# Reading an antibody interface on a Pseudomonas DUF1652 protein

A methionine sits in a loop of the target, a DUF1652 domain-containing protein from Pseudomonas, and both chains of the starting antibody Fv gather around it. Helices on either side extend the site.

Target sequence: MRNRVERMSLCSYVQAFFPMNFDVTLDRSDVNPDHRVLTVRDAVTHNTAVYEGPLLAIIDICSMGDIAARMCSQLAEQATGPRKSHLEMRQRA

Starting design: VH: DVQLQQSGAELVRPGASVKLSCKASGYTFTDYAMHWVKQTPVHGLEWIGAIDPEYGFNAYSQKFKGKATKTADKSSSTAYMELRSLTSEDSAVYYCTIFVNGPDKTLYWGQGTLVTVSS VL: DIVMTQSPKSMSMSVGERVTLSCKASENILYGLSWYQQKPEQSPKLLIYGASIRVTGVPDRFTGSGSATDFTLTLSSVQAEDLADYYCGQDYPGPWTFGAGTKLELK

The predicted pose of the binder on its target:
Amino acid sequence: MRNRVERMSLCSYVQAFFPMNFDVTLDRSDVNPDHRVLTVRDAVTHNTAVYEGPLLAIIDICSMGDIAARMCSQLAEQATGPRKSHLEMRQRA
Amino acid sequence: DVQLQQSGAELVRPGASVKLSCKASGYTFTDYAMHWVKQTPVHGLEWIGAIDPEYGFNAYSQKFKGKATKTADKSSSTAYMELRSLTSEDSAVYYCTIFVNGPDKTLYWGQGTLVTVSS
Amino acid sequence: DIVMTQSPKSMSMSVGERVTLSCKASENILYGLSWYQQKPEQSPKLLIYGASIRVTGVPDRFTGSGSATDFTLTLSSVQAEDLADYYCGQDYPGPWTFGAGTKLELK
Repeated sequence: MRNRVERMSLCSYVQAFFPMNFDVTLDRSDVNPDHRVLTVRDAVTHNTAVYEGPLLAIIDICSMGDIAARMCSQLAEQATGPRKSHLEMRQRA
Repeated sequence: DVQLQQSGAELVRPGASVKLSCKASGYTFTDYAMHWVKQTPVHGLEWIGAIDPEYGFNAYSQKFKGKATKTADKSSSTAYMELRSLTSEDSAVYYCTIFVNGPDKTLYWGQGTLVTVSS
Repeated sequence: DIVMTQSPKSMSMSVGERVTLSCKASENILYGLSWYQQKPEQSPKLLIYGASIRVTGVPDRFTGSGSATDFTLTLSSVQAEDLADYYCGQDYPGPWTFGAGTKLELK
């Protein structure tokens, strides 16, 4: 079962929230038509992060900024390895 | 060949508005978000924001909310940016640019539009 | 916003010299660093993204390196056509932010 790939324009717009070296894909959810699956992969490290949520969160500047910050933090933690003592959570501002 | 042709230089008075254009050719206009960038000697390069040309979704740098308004006209393959309530701080070169995010990533830039706000 | 600090502000070179430009980010941006060249009265041109990935058509003499907060652009042998302003920038995440630039001049 494959999710439908979202239109290039929306994916290109979402890319604006991520570095140029990230490969960004946006898929429609098969289960919930109001949801999207956002996958980012750092082309340098090959690490990935995934977010699933409502389209309305993705098109809203504030919530998309928060989503991007969380995904980037996940990739940063993967890149630095397990040096941090157990789960250190950064509060979203 | 991908080209972004920007409108010509503007000499305007304080308090006025100006609408800059960026006409795209050589690619499908609705495939890529259009970015706008300001350049001055004092502040260097500053990102203004991006627009999704298909659906009109807009992202702005916080500094430019209320100053800049971006629109896109699919039928003419042209993006617009209006700057309102002009002051001398708005004197700059304004660029449009697209990021092509395929396996062979690159940016294409317009030639820039000089806006001069003088009293 | 993430602050990008470039050094030096300018340098004078002879053709054929090796040049190293520095860019430092105020926060960890992993590999989210781009390098731009701008010649007088031209738009910026993307040279390198992802810290080290050259855009197609950029000569091999341009090499980007670094990660996290410390990045360098090296020209192995400067040519006359390389005399320009060089900027670093980032978009990890949030607004694109740029360094103040390094001017490369002929000695």

All structures and binding effects described here come from prediction rather than measurement. H: and L: mark the binder's heavy and light chains, and unprefixed residues belong to the target. Numbering is sequential along each chain, not Kabat. Each round modifies the incumbent, the best design so far.

## Round 1

What follows from A to Y at position H:33 (CDR-H1) and F to Y at H:57 (CDR-H2)?

Predicted affinity decreases. H:Y33 reaches A16 but lacks the alanine's backbone hydrogen bond to S12, while H:Y57 trades L10, Y13 and I59 for I61. The pose shifts and H:D52 leaves S9, suggesting too little room for the added bulk.

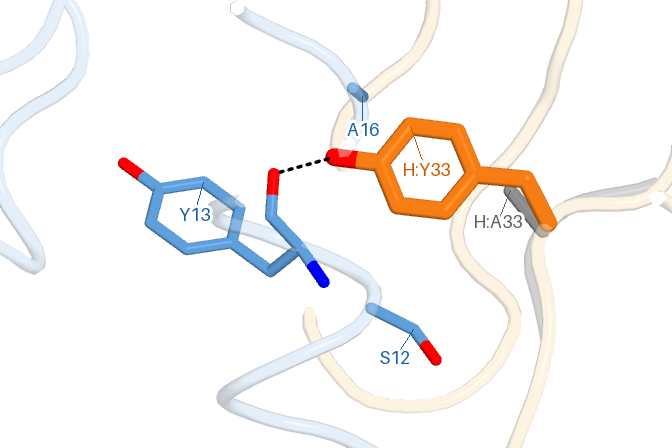
A to Y at H:33 near S12, Y13 and A16, with the old binder laid onto the new pose (old side chain gray, new orange, target blue). Only one of the repeated predictions is pictured each time, with dashes for its possible hydrogen bonds; only those that persist from model to model count as bonds in the text.

## Round 2

How does the design fare with D to Y at H:31 (CDR-H1) and Y to D at L:31 (CDR-L1)?

It is expected to be a weaker binder. H:31 packs against M8 either way. At L:31, a ring resting on V44 and T45 gives way to a carboxylate near D42, plausibly exchanging packing for repulsion.

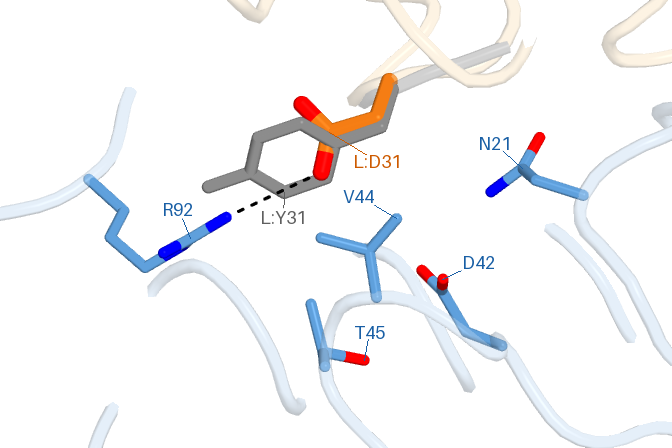
Y to D at L:31, with N21, D42, V44, T45 and R92.

## Round 3

What if D to Y at H:31 comes with Y to A at L:31?

The calculation disfavors this pair. H:Y31 still meets M8, but L:A31 gives up V44 and T45 and only grazes N21. Repulsion cannot explain this result. Losing the light-chain ring could, although rounds 2 and 3 also share the H:31 substitution.

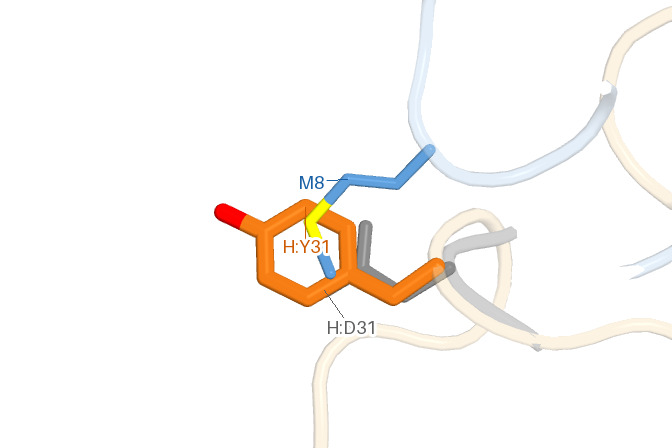
D to Y at H:31 beside M8.

## Round 4

What comes of N to T at H:58 (CDR-H2), F to Y at H:99 (CDR-H3) and P to L at L:93 (CDR-L3)?

Predicted affinity decreases sharply. The backbone hydrogen bond from H:58 to Y13 disappears, and L:93 leaves A68, A69 and C72. H:Y99 keeps Q15 and M20, but H:L107 and L:W96 lose M20. With packing loosened in several places, no single substitution can be blamed.

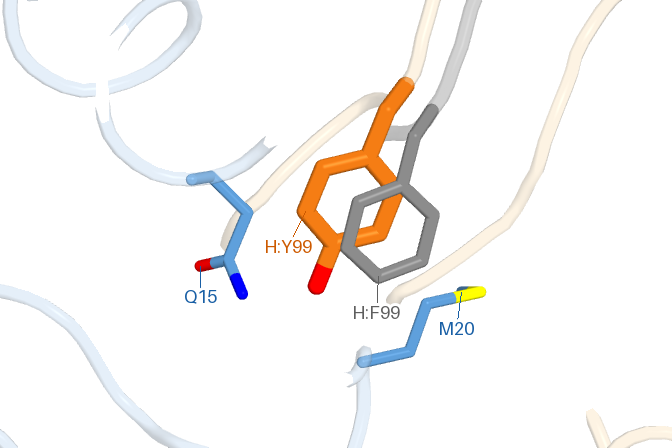
F to Y at H:99, with Q15 and M20.

## Round 5

How does A to Y at H:33 behave alongside A to G at H:59 (CDR-H2)?

The variant is predicted to bind more weakly. Glycine has no side chain to replace the methyl against Y13, F17 and I61. As in round 1, H:Y33 loses the S12 hydrogen bond and the pose shifts, which suggests that this position needs a small residue.

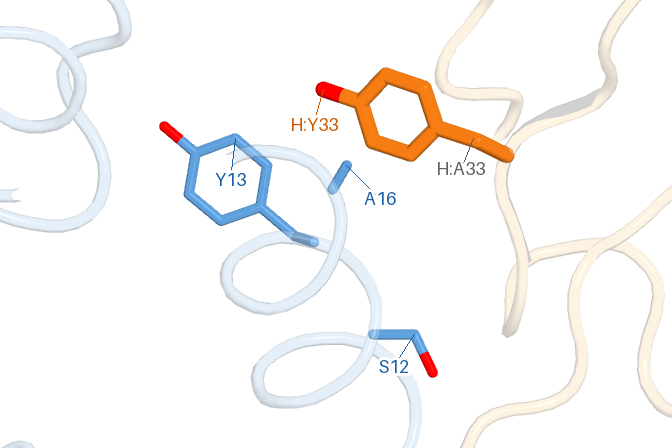
A to Y at H:33 near S12, Y13 and A16, with the old binder laid onto the new pose.

## Round 6

What happens with D to Y at H:31 and G to L at L:32 (CDR-L1)?

The pair is predicted to be strongly deleterious. H:Y31 adds a backbone hydrogen bond to S9, and L:L32 packs on P19 and F22 where glycine hardly reached the target. However, L:Y92 loses its hydrogen bond to C72 and L:P93 its packing there. The leucine may wedge its neighbors out of place.

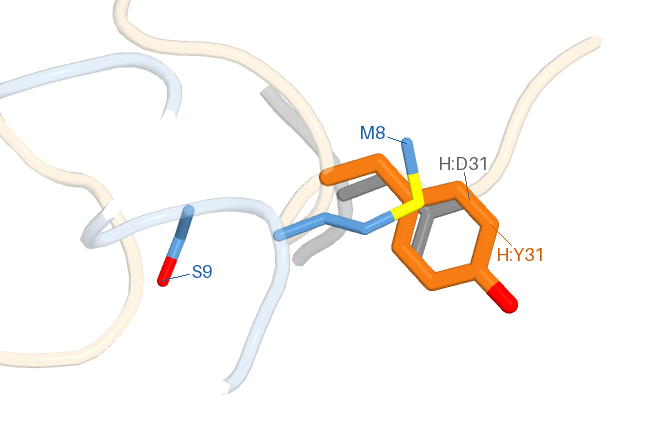
D to Y at H:31, with M8 and S9.

## Round 7

Within CDR-H2, what is the effect of F to L at H:57 and N to T at H:58?

Predicted affinity decreases. Leucine retains Y13 and I59 but misses L10, and H:T58 again lacks the backbone hydrogen bond to Y13. H:A33 and H:A59 also lose Y13, so the original pair probably helps seat the heavy chain on this helix.

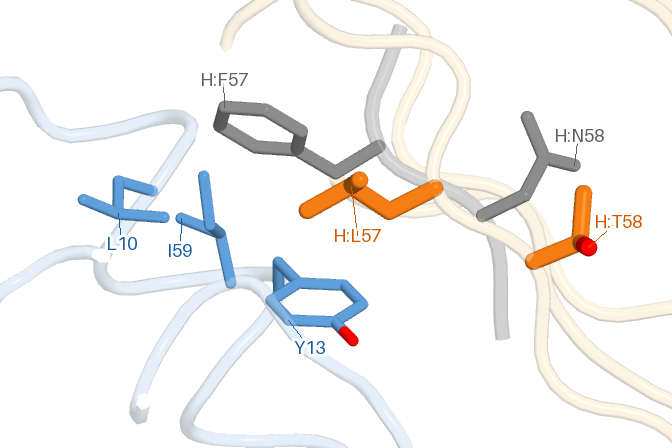
F to L at H:57 and N to T at H:58, with L10, Y13 and I59.

## Round 8

Where do A to G at H:33, N to E at H:58 and D to Q at L:91 (CDR-L3) lead?

A weaker binder is expected. H:G33 keeps the S12 hydrogen bond but sheds its packing on S12 and Y13, and H:E58 no longer bonds to Y13. L:Q91 moves from P19 to M20, bonding to its backbone, which apparently does not compensate.

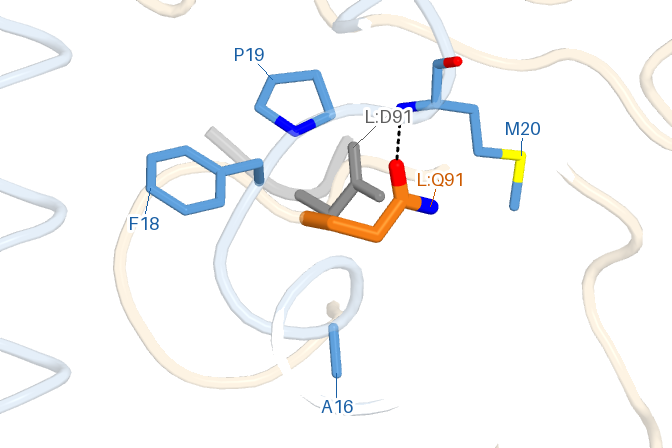
D to Q at L:91, with A16, F18, P19 and M20.

## Round 9

How do L to G at L:30 (CDR-L1), D to N at L:91 and P to A at L:93 play out?

The calculation favors them, and this variant becomes the incumbent. L:N91 hydrogen-bonds to the F18 backbone and L:A93 to that of F17. Both residues offer an NH donor that their predecessors lack, a plausible source of the gain, though neither is tested alone. L:G30 largely releases A76, which L:Y92 takes up, and L:W96 gains a bond to the A16 backbone.

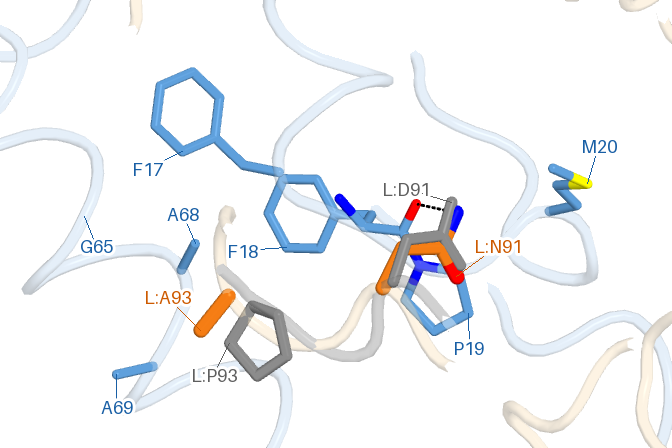
P to A at L:93 and D to N at L:91, with F17 through M20, G65, A68 and A69.

## Round 10

What results from G to A at L:50 (CDR-L2) and N to W at L:91?

The new variant is predicted to bind more weakly. L:A50 now packs on N21, while L:W91 exchanges the F18 hydrogen bond and P19 packing for contact with M20. L:Y31 loses V44, T45 and A79, perhaps displaced by the extra volume.

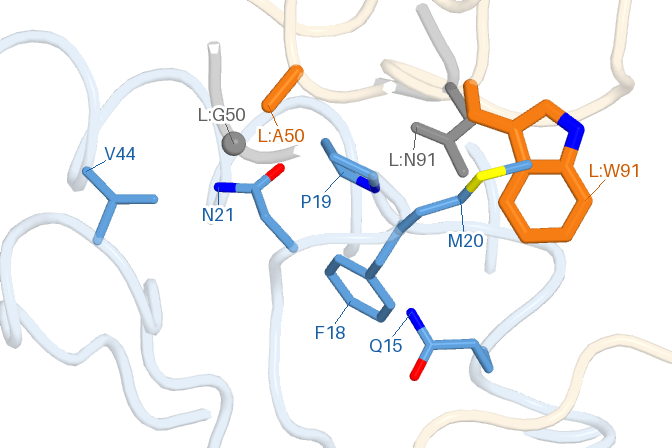
N to W at L:91 and G to A at L:50, with Q15, F18 through N21, and V44.

## Round 11

How does the incumbent respond to F to Y at H:57 and G to K at L:50?

The calculation strongly disfavors the pair. No reliable pose emerges, so contacts cannot explain the result. A hydroxyl might suit the L10 and I59 patch poorly, or lysine might crowd N21 and V44, but both are conjecture.

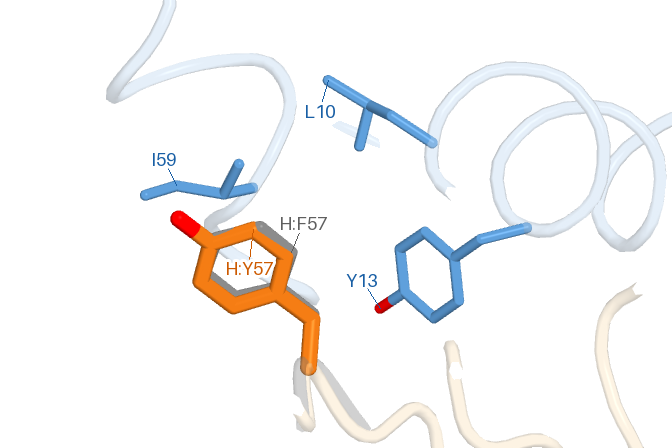
F to Y at H:57 near L10, Y13 and I59, with the variant laid onto the earlier design's pose.

## Round 12

What do D to E at H:52 (CDR-H2) and G to S at H:102 (CDR-H3) bring?

Predicted affinity increases, and both are carried forward. Glutamate preserves the S9 hydrogen bond and Y13 packing, and its extra length reaches L10. H:P53 settles against S9, although L:A93 loses A68 and A69. H:S102 has no lasting target contact, so any contribution is probably indirect.

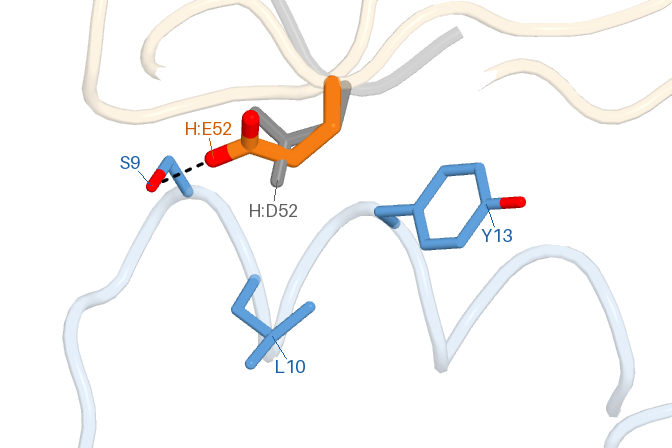
D to E at H:52, with S9, L10 and Y13.

## Round 13

What about P to D at H:103 (CDR-H3) and P to K at L:95 (CDR-L3)?

The pair is predicted to be beneficial and joins the incumbent. Neither position holds a contact with the target before or after, so direct interactions offer no explanation. Removing the prolines may let the loops settle: H:N101 hydrogen-bonds to Q15, and L:A93 regains A68 and A69.

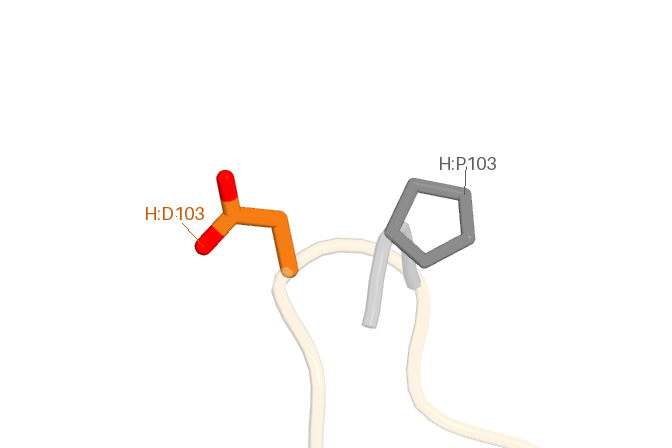
P to D at H:103, with the old binder laid onto the new pose and no target residue close enough to draw.

## Round 14

What is the effect of F to L at H:99 and G to E at L:32?

A much weaker binder is expected. H:L99 still packs on Q15 and M20. L:E32 lies against the nonpolar P19 and F22, and L:A93 loses its F17 hydrogen bond. Together with round 6, this suggests that side chains at L:32 disturb CDR-L3, though neither round isolates the position.

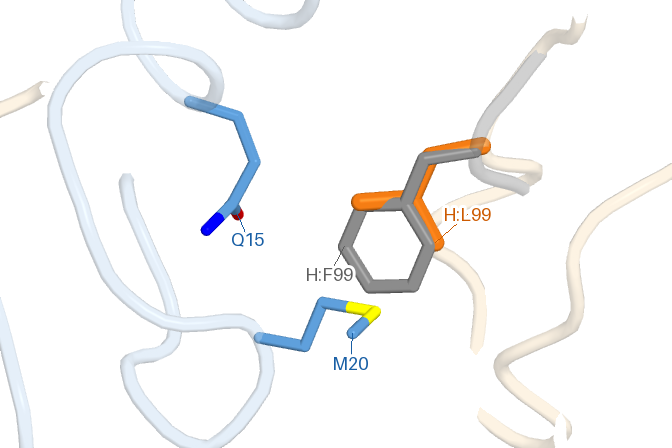
F to L at H:99, with Q15 and M20.

## Round 15

How do L to M at H:107 (CDR-H3), Y to G at L:92 (CDR-L3) and A to L at L:93 fare?

They are predicted to be deleterious. H:M107 stays on M20, and L:L93 keeps the F17 bond and A69 but loses A68. Glycine removes the ring spanning P19, C72 and A76, probably the largest cost, and L:G94 loses its own backbone bond to F17.

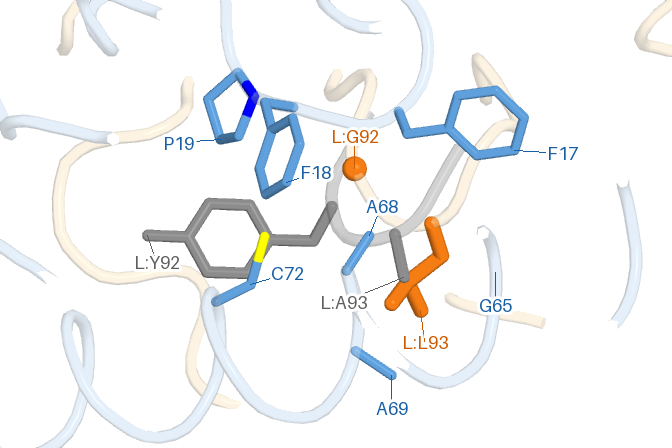
A to L at L:93 and Y to G at L:92, with F17 through P19, G65, A68, A69 and C72.

## Round 16

What follows from Y to D at H:32 (CDR-H1), L to R at H:107 and N to L at L:91?

Predicted affinity decreases steeply. H:D32 abandons M8 and H:R107 merely brushes M20, as charged groups seem poor partners for these methionines. L:L91 packs on A16 and F18, but its side chain cannot donate the hydrogen bond to F18.

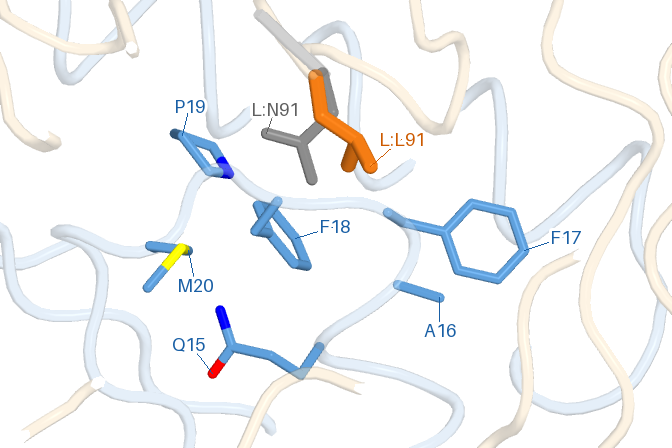
N to L at L:91, with Q15 through M20.

## What the target wants

The best design is the incumbent from round 13, combining the substitutions of rounds 9, 12 and 13. It is predicted to bind far more tightly than the start, with a confidently modelled interface.

Final design: VH: DVQLQQSGAELVRPGASVKLSCKASGYTFTDYAMHWVKQTPVHGLEWIGAIEPEYGFNAYSQKFKGKATKTADKSSSTAYMELRSLTSEDSAVYYCTIFVNSDDKTLYWGQGTLVTVSS VL: DIVMTQSPKSMSMSVGERVTLSCKASENIGYGLSWYQQKPEQSPKLLIYGASIRVTGVPDRFTGSGSATDFTLTLSSVQAEDLADYYCGQNYAGKWTFGAGTKLELK

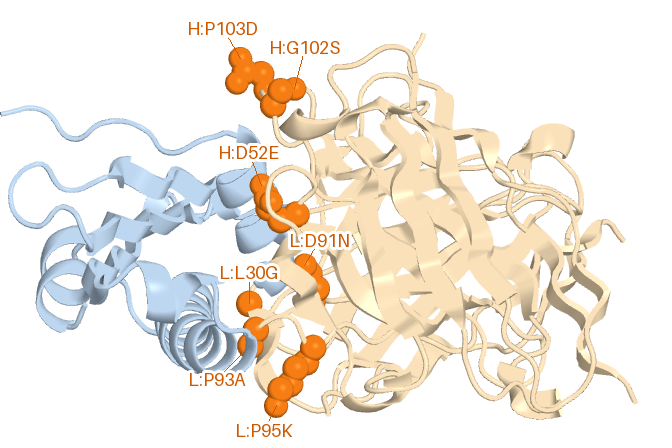
The final complex, with the target pale blue, the binder pale orange and side chains that differ from the start as orange spheres.

Because substitutions always come in groups, preferences at single positions remain inferences. The predictions favor nonpolar packing around M20, supplied by H:F99, H:L107, L:L46, L:Y49 and L:W96, with H:K105 pairing with nearby D23. They also favor hydrogen-bond donors facing the backbone of A16 to F18: L:W96, a short amide at L:91, and the backbone at L:93 and L:94.

Along the helix from M8 to Y13, the favored arrangement is an aromatic at H:32, alanine at H:33 and H:59, glutamate at H:52, phenylalanine at H:57 and asparagine at H:58. On the light chain, tyrosine at L:31 covers V44 and T45, and tyrosine at L:92 covers P19, C72 and A76.

The predictions argue against bulk at H:33, L:32, L:50 and L:91, negative charge near D42, and charged replacements for the residues packing on M8 and M20.